# Nanobody design against a Desulfuromonadia Rieske (2Fe-2S) protein

Target, the Rieske protein or possibly one domain of it: MEKHPQTRRTFITTLAMLLASGGVLVRYLLPRTSRERRVLVRADITDIPVNGALVFKTERVALMRTENRFSALSLVCTHLGCTVNVTENSLACPCHGSIFDRQGAVIKGPAGRALSRLEWTEQDGIITVYRS

Starting nanobody (both chains are numbered sequentially, with no antibody scheme): QVQLQESGGGLVQPGGSLRLSCAASGSLASDNRMGWYRQTPGNQRELVATITTGGITNYADSLKGRFTISRENAENTVYLQMNSLKPEDTAIYYCKYLNYPTELLIEAYWGQGTQVTVSS

Predicted complex (target, then binder):
Amino acid sequence: MEKHPQTRRTFITTLAMLLASGGVLVRYLLPRTSRERRVLVRADITDIPVNGALVFKTERVALMRTENRFSALSLVCTHLGCTVNVTENSLACPCHGSIFDRQGAVIKGPAGRALSRLEWTEQDGIITVYRS
Amino acid sequence: QVQLQESGGGLVQPGGSLRLSCAASGSLASDNRMGWYRQTPGNQRELVATITTGGITNYADSLKGRFTISRENAENTVYLQMNSLKPEDTAIYYCKYLNYPTELLIEAYWGQGTQVTVSS
């Protein structure tokens, strides 16, 4: 390892320092990417009916509750994107008659896929639902 | 379906006044709750005022006395009178409509928002 010691070592170390400096520069000068989750809705858990739902019609989101278990469903029908209506026992698309259960699984077509489940978090009794 | 049409926002000088309107249309409940919320960039939407069909009002404590909510039930329209406006009142103001189809369902509707800007 002594045959090309200083010219090659100097090149490699200079390249390494440029890459490290570029990495630091990118980290500090370029904005962090927009992988930040966009908030769709927030709700107090006390506003979600037990064994019921809080429905955000404008955002097309439903917060479903069973006891103290929560889930967030997109109300965009997986057939052709109509807004799904929430009832006490199911979710029904008015456009072509698709029906989904309270977990978003298909009961009756023509929709062939479950409703999208949205990410959500809870902090201090507030549920925040994010765009998928 | 409920649609909300907001109006009355705009640019105003400090100390000025604006009146926001929100007209609800569509499949409206006879007993409902309407209100106004506002949001600045990077912050959560905050309550401004609510009003029931029966006229019971609720205000954010910091805004009481300067802002007045009212409604016209025959037109399903809610108003927010904003007086003595300050630069910190600059925000997007959102109308909210709450419907109660059953005891197990609450349906919330938001308007698109109207910008209020109080220039220094």
């Amino acid at each position: 390892m002594e045959k090309h010691p200083q010219t090659r070592r100097t090149f490699i170390t200079t390249l390494a320092m440029l890459l490290a400096s570029g990495g630091v520069l990118v980290r500090y000068l370029l904005p962090r990417t927009s992988r930040e989750r966009r908030v769709l809705v927030r709700a107090d858990i006390t506003d979600i009916p037990v064994n019921g739902a809080l429905v955000f019609k404008t955002e097309r989101v439903a917060l479903m509750r069973t006891e103290n278990r929560f889930s967030a469903l997109s109300l965009v029908c997986t057939h052709l994107g109509c807004t799904v209506n929430v009832t006490e026992n199911s979710l029904a698309c008015p456009c072509h008659g698709s029906i989904f259960d309270r977990q978003g699984a298909v009961i009756k077509g023509p929709a062939g896929r479950a409703l999208s489940r949205l990410e959500w978090t809870e902090q201090d009794g507030i549920i925040t639902v994010y765009r998928s | 379906q409920v649609q909300l049409q907001e109006s009355g926002g705009g640019l105003v000088q400090p100390g000025g006044s604006l009146r926001l309107s929100c007209a609800a249309s569509g499949s409206l409940a006879s007993d409902n709750r309407m209100g106004w919320y506002r949001q600045t960039p990077g912050n959560q939407r905050e309550l401004v005022a609510t009003i029931t069909t029966g006229g019971i009002t609720n205000y954010a404590d910091s805004l009481k006395g300067r802002f007045t909510i009212s409604r016209e039930n025959a037109e399903n329209t809610v108003y927010l009178q904003m007086n003595s406006l300050k630069p910190e009142d600059t925000a997007i103001y959102y109308c909210k409509y709450l419907n109660y189809p059953t005891e197990l369902l609450i349906e919330a509707y938001w308007g698109q928002g109207t910008q209020v800007t109080v220039s220094s």

All structures here are computed, and each binding outcome is a prediction drawn from the modelled interface, not a measurement.

Variant 1. Changing glutamate 107 to aspartate in the binder's CDR3 loop greatly reduces predicted binding. Glu107 lies against target Val55 and Lys57, whereas the aspartate version has no reliable placement on the target. The charge is the same, so the shorter side chain probably lacks the necessary reach.

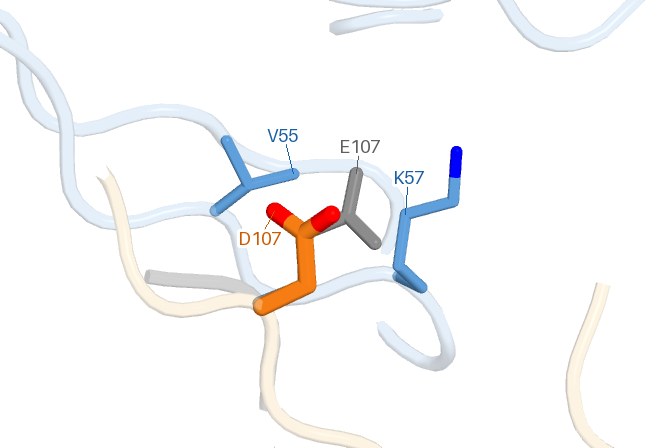
Glutamate 107 to aspartate, overlaid on the earlier pose near target Val55 and Lys57, with the old side chain gray, the new one orange and target residues blue. Here and below, any dashes link polar atoms that lie close in one sampled model; the discussion ignores those that don't recur across predictions.

Variant 2. With alanine 108 to proline, also in CDR3, predicted binding is sharply reduced. The backbone of Ala108 hydrogen bonds to the backbone of target Val55 and Lys57. Proline has no amide hydrogen to donate and restricts the chain's shape, which may explain why no dependable complex emerges.

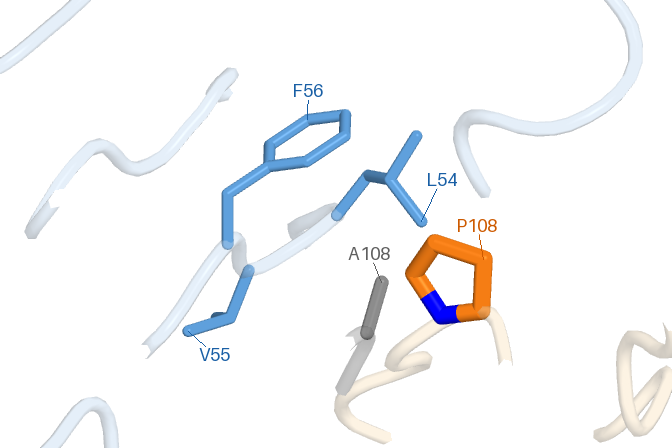
Alanine 108 to proline, with target Leu54, Val55 and Phe56.

Variant 3. The CDR3 substitution leucine 104 to phenylalanine greatly improves predicted binding. The residue keeps its backbone hydrogen bond to target Ala53 and its contact with Glu88, and the larger ring also reaches Thr87 in the same target loop. In the framework, binder Tyr37 gains a hydrogen bond to target Asp44, and binder Gln44 meets target Gln123 and Ile126. These gains appear to outweigh losing the contact of binder Leu105 with Thr87 and the bond from binder Ala108 to Lys57. This becomes the best design so far.

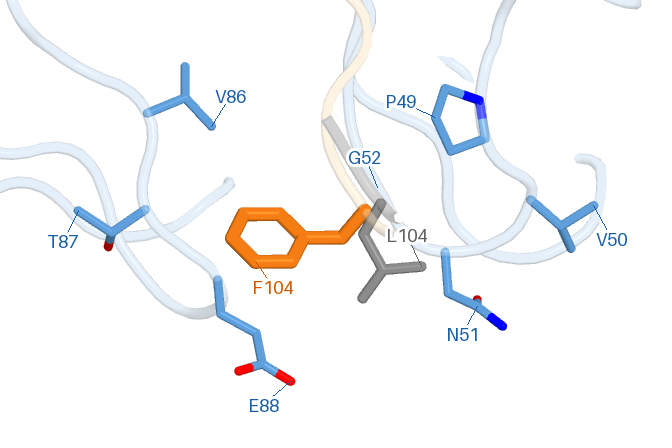
Leucine 104 to phenylalanine, among target Pro49 to Gly52 and Val86 to Glu88.

Variant 4. Predicted binding is improved again by threonine 102 to serine. Thr102 bonded to target Glu88 in the starting design, but with Phe104 present neither threonine nor serine holds a lasting target contact at this CDR3 position. The contacts do not explain the gain. Ser102 joins Phe104 in the best design so far.

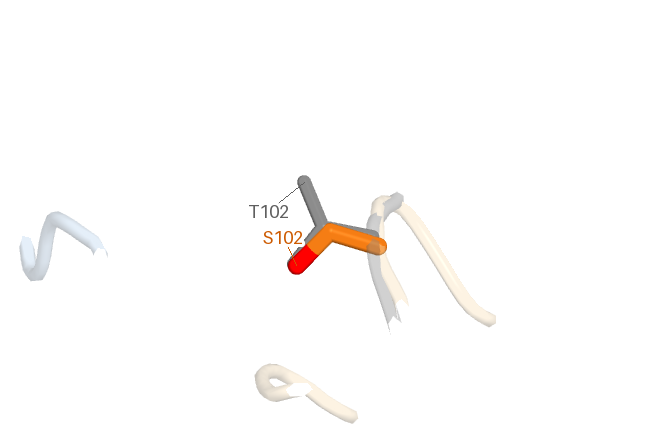
Threonine 102 to serine, with no target residue near enough to show.

Variant 5. Reverting phenylalanine 104 to leucine leaves predicted binding much reduced. Leucine retains target Ala53 and Glu88 but misses Thr87, and the framework loses its links to target Asp44, Gln123 and Ile126. Binder Ser102 now bonds to target Glu88 and binder Gln44 touches target Arg42, evidently without compensating. Phe104 stays.

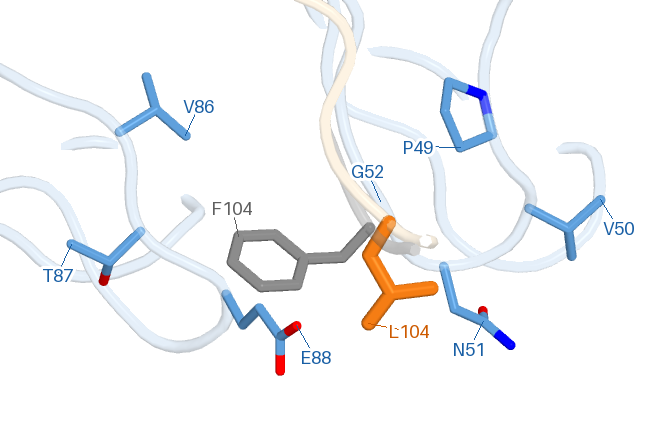
Phenylalanine 104 to leucine, beside target Pro49 to Gly52 and Val86 to Glu88.

Variant 6. Pairing glutamate 103 to arginine with phenylalanine 104 to leucine also reduces predicted binding substantially. CDR3 position 103 only grazes target Pro49 with either charge. Leu104 again gives up target Thr87, and the framework loses target Asp44 and Gln123. Since leucine alone causes a large drop, the arginine's own effect is unclear, but it provides no rescue.

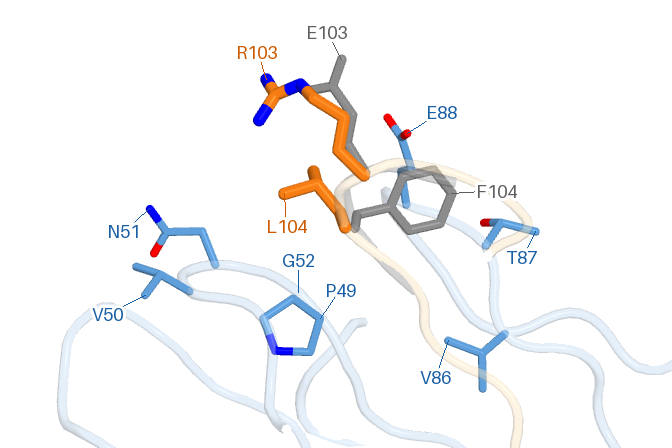
Glutamate 103 to arginine and phenylalanine 104 to leucine, with target Pro49 to Gly52 and Val86 to Glu88.

Variant 7. Pairing proline 101 to isoleucine with phenylalanine 104 to leucine improves predicted binding. Neither residue at CDR3 position 101 has a stable target contact. Leu104 now sits against target Gly52 and Glu88 and keeps its backbone bond to Ala53. Binder Ser102 bonds to target Glu88 and binder Gln44 to target Arg42, although Gln44 leaves Gln123 and binder Leu105 loosens from Ala53 and Val55. Only Ile101 separates this sequence from variant 5, so it accounts for the difference, perhaps because removing proline lets the loop settle differently. The best design so far now carries Ile101, Ser102 and Leu104.

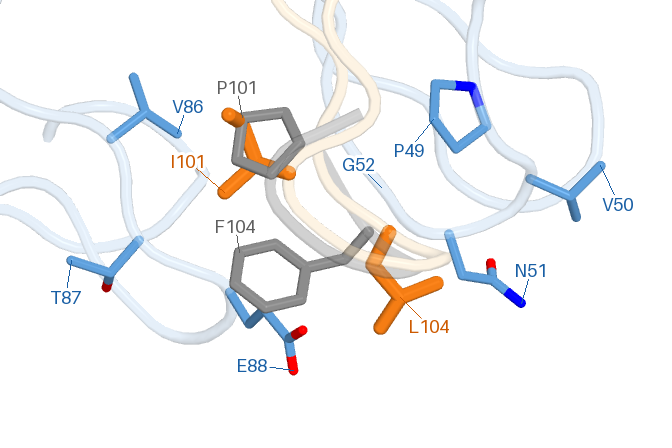
Proline 101 to isoleucine and phenylalanine 104 to leucine, with target Pro49 to Gly52 and Val86 to Glu88.

Variant 8. Isoleucine 106 to tyrosine leaves predicted binding essentially unchanged. This CDR3 residue trades contact with target Leu54 for Asp47 while still touching Pro49, and binder Arg33 gains a salt bridge to Asp47. The backbone hydrogen bonds to target Ala53 and Val55 persist, which probably explains the tolerance. Ile106 is retained.

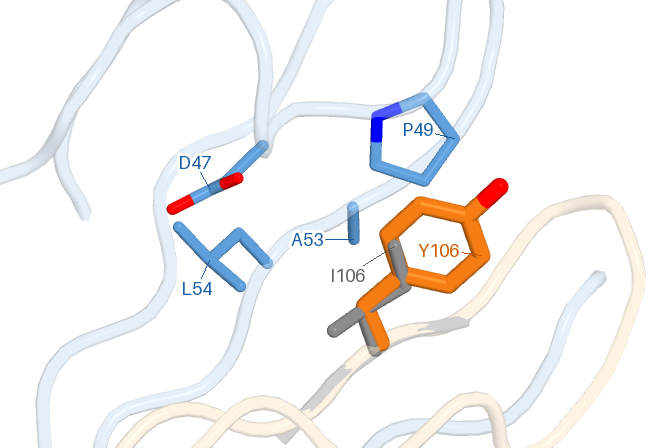
Isoleucine 106 to tyrosine, near target Asp47, Pro49, Ala53 and Leu54.

Variant 9. A large reduction in predicted binding follows leucine 98 to isoleucine, early in CDR3. Both isomers rest against target Asp47, but binder Gln44 loses its hydrogen bonds to target Arg42 and Thr128, while binder Arg33 pairs with Asp47. Branching closer to the backbone may alter how the framework sits on the target.

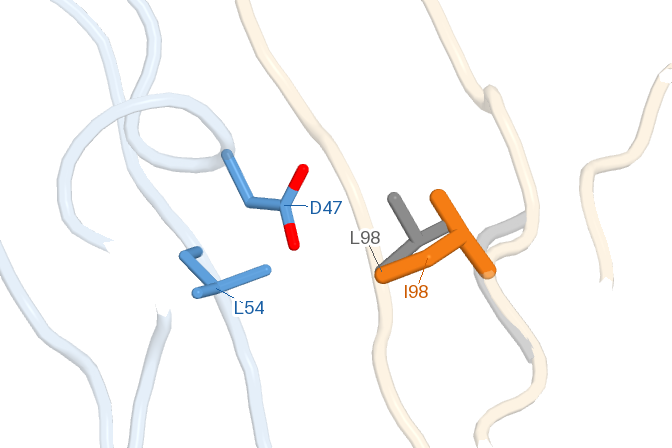
Leucine 98 to isoleucine, with target Asp47 and Leu54.

Variant 10. Leucine 98 to methionine likewise reduces predicted binding by a wide margin. Methionine still touches target Asp47, yet binder Tyr37 comes off target Asp44 and binder Gln44 loses its bond to target Arg42. As methionine is hydrophobic and unbranched, the requirement seems to be leucine's particular shape.

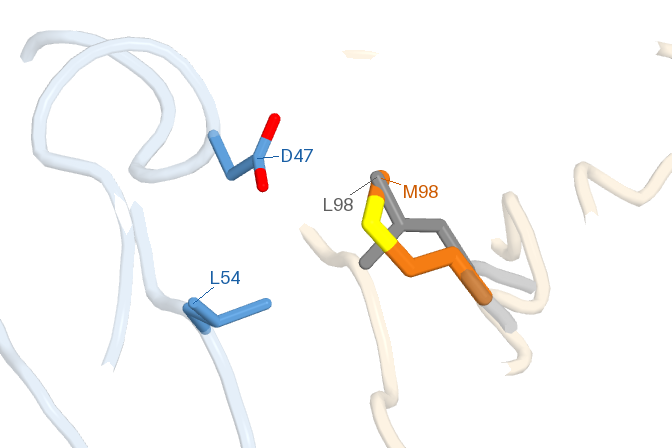
Leucine 98 to methionine, beside target Asp47 and Leu54.

Variant 11. For glutamate 107 to leucine, predicted binding is strongly reduced. In the best design so far, Glu107 lies along target Lys57 and forms a salt bridge with it. Leucine cannot pair with that charge and contacts target Val55 instead. The framework also loses target Asp44 and Ile126, and new contacts from binder Arg33 and Tyr109 do not make up for it. Together with variant 1, this suggests that both charge and length matter.

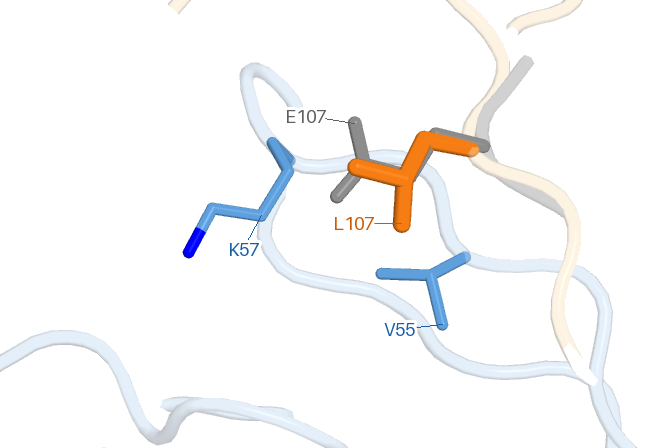
Glutamate 107 to leucine, with target Val55 and Lys57.

Variant 12. Tyrosine 100 to proline makes no appreciable difference to predicted binding. Neither residue engages the target consistently. This part of CDR3 lies outside the stretch that pairs with the target backbone, which may be why it accepts proline. Tyr100 stays.

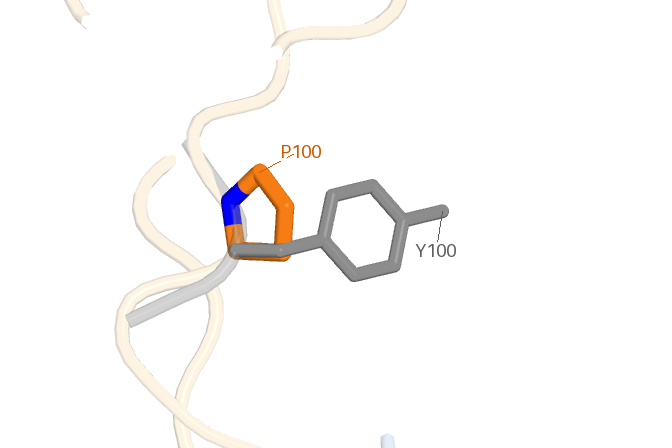
Tyrosine 100 to proline, with no target residue close enough to draw.

Variant 13. Combining leucine 105 to arginine with tyrosine 109 to proline severely reduces predicted binding. Of these CDR3 residues, Leu105 rests on target Val86, while Tyr109 only brushes target Lys57 and Thr58. The variant has no trustworthy docked position. A charge at a hydrophobic contact or a proline beside the paired backbone could be responsible, and the two effects cannot be separated.

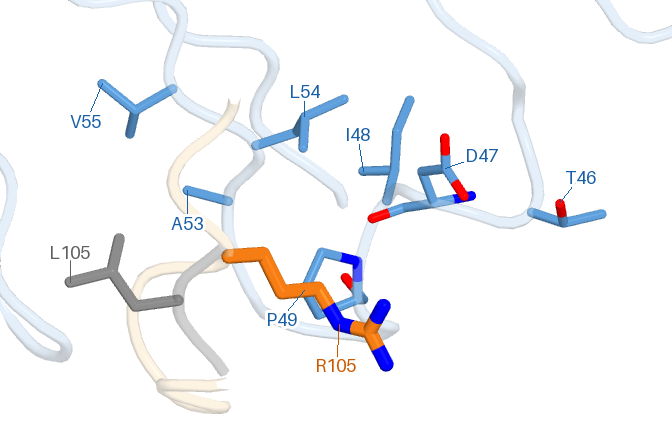
Leucine 105 to arginine, overlaid on the earlier pose with target Thr46 to Pro49 and Ala53 to Val55.

Variant 14. Predicted binding is greatly reduced by leucine 98 to glutamate. A neutral contact with target Asp47 becomes a close approach of two negative charges, which probably adds repulsion to the loss of leucine's shape. The binder shifts, breaking the bonds from its Tyr37 and Gln44 to target Asp44 and Arg42, respectively.

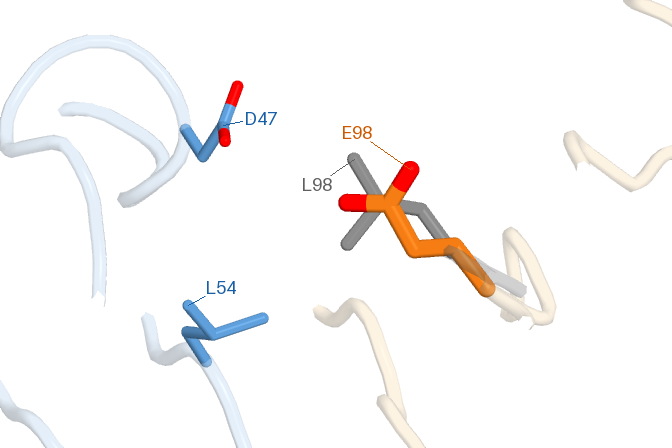
Leucine 98 to glutamate, near target Asp47 and Leu54.

Variant 15. Leucine 98 to aspartate also brings a large reduction in predicted binding. The shorter acid keeps no regular contact with the target, the binder again moves, and the same framework bonds disappear. Direct repulsion is not evident here, so losing leucine's fit against target Asp47 is the likelier common cause at this position.

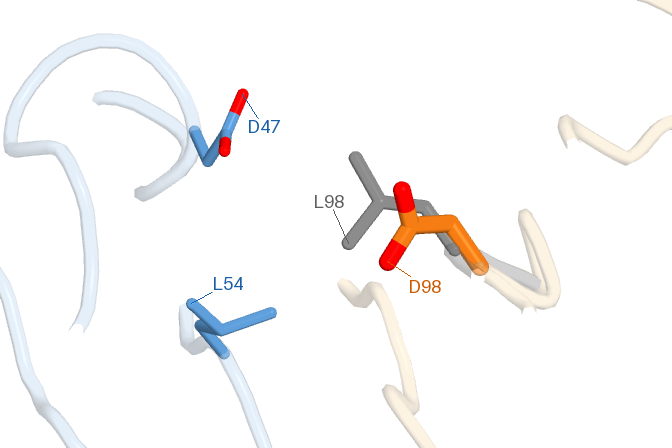
Leucine 98 to aspartate, with target Asp47 and Leu54.

Variant 16. Alanine 108 to valine markedly reduces predicted binding. Like alanine, valine touches target Leu54 and Phe56 and bonds to the Val55 backbone. However, the framework loses target Asp44 and Ile126, while binder Tyr109 gains contact with target Lys57. The extra bulk may lever the framework away from the target.

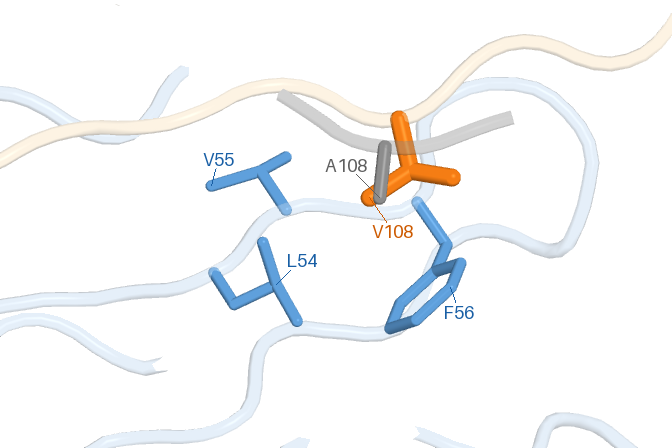
Alanine 108 to valine, against target Leu54, Val55 and Phe56.

Variant 17. With isoleucine 106 to leucine and tyrosine 109 to leucine together, predicted binding is about unchanged. Leu106 drops target Leu54 but keeps Pro49 and the backbone bonds to Ala53 and Val55. Position 109 remains peripheral, just skimming target Thr58. Binder Gln44 and Leu105 pick up contacts with target Gln123 and Ala53, respectively, for no net benefit. Neither substitution is carried forward.

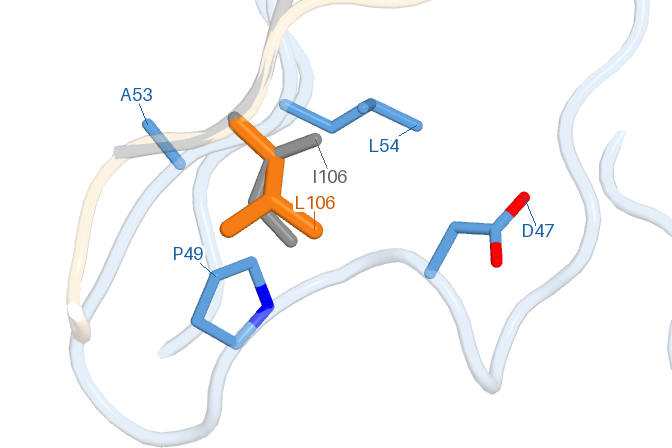
Isoleucine 106 to leucine, with target Asp47, Pro49, Ala53 and Leu54.

Variant 18. Leucine 98 to phenylalanine, made alongside leucine 104 to valine, leaves predicted binding heavily reduced. Phe98 touches target Leu54 as well as Asp47, and Val104 exchanges target Gly52 for Asn51 while keeping Glu88 and the Ala53 bond. Despite new contacts from binder Arg33, Gln44 and Tyr109, the framework loses target Asp44 and Ile126. The result resembles other changes at position 98, but either substitution could contribute.

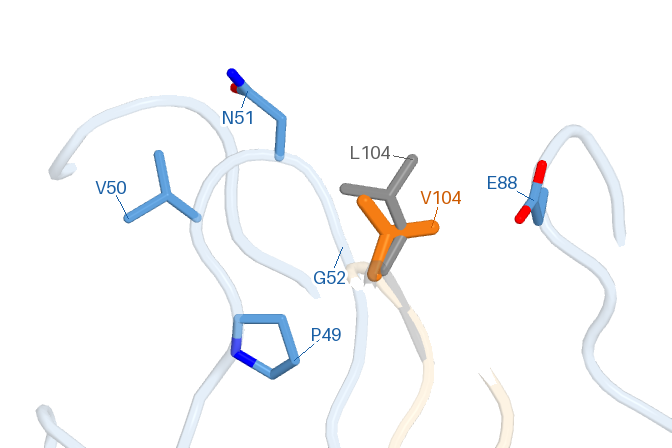
Leucine 104 to valine, among target Pro49 to Gly52 and Glu88.

The best design overall is variant 7. It differs from the start only by proline 101 to isoleucine and threonine 102 to serine, yet its predicted binding is greatly improved and its interface is modelled with confidence.

Final sequence: QVQLQESGGGLVQPGGSLRLSCAASGSLASDNRMGWYRQTPGNQRELVATITTGGITNYADSLKGRFTISRENAENTVYLQMNSLKPEDTAIYYCKYLNYISELLIEAYWGQGTQVTVSS

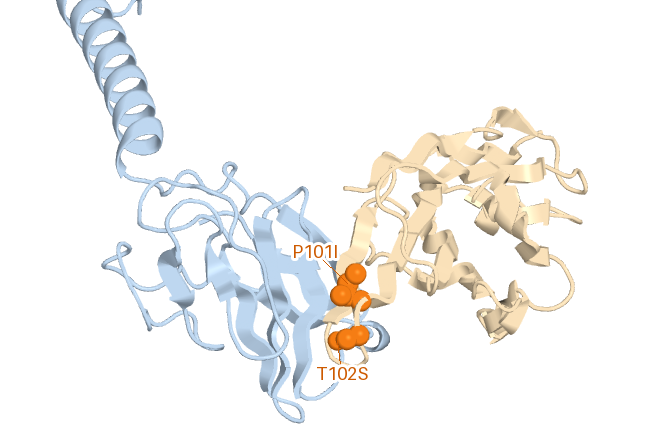
The final complex, with the target pale blue, the binder pale orange and the side chains that differ from the start as orange spheres.

For this target, the predictions favor a CDR3 that pairs with the strand from Ala53 to Val55 through the backbone of binder positions 104, 106 and 108. Position 106 accepts isoleucine, leucine or tyrosine, whereas 108 does best with a small alanine against target Leu54 and Phe56. Glutamate is preferred at 107 to reach target Lys57, and leucine at 98 to fit against target Asp47, which also forms a salt bridge with binder Lys96. Binder Leu105 supplies a hydrophobic contact with target Val86, and Ser102 a hydrogen bond to target Glu88. The choice at 104 depends on the loop: phenylalanine is favored with Pro101, while leucine does well with Ile101.

The predictions also favor keeping the framework seated, with binder Tyr37 on target Asp44, binder Gln44 on target Arg42, Ile126 and Thr128, and binder Trp110 on target Arg42 and Phe56. Many variants with reduced predicted binding lose some of these contacts, even when the substituted residue keeps its own. The changes to avoid are replacing Leu98, shortening or neutralizing Glu107, and placing proline or valine at 108.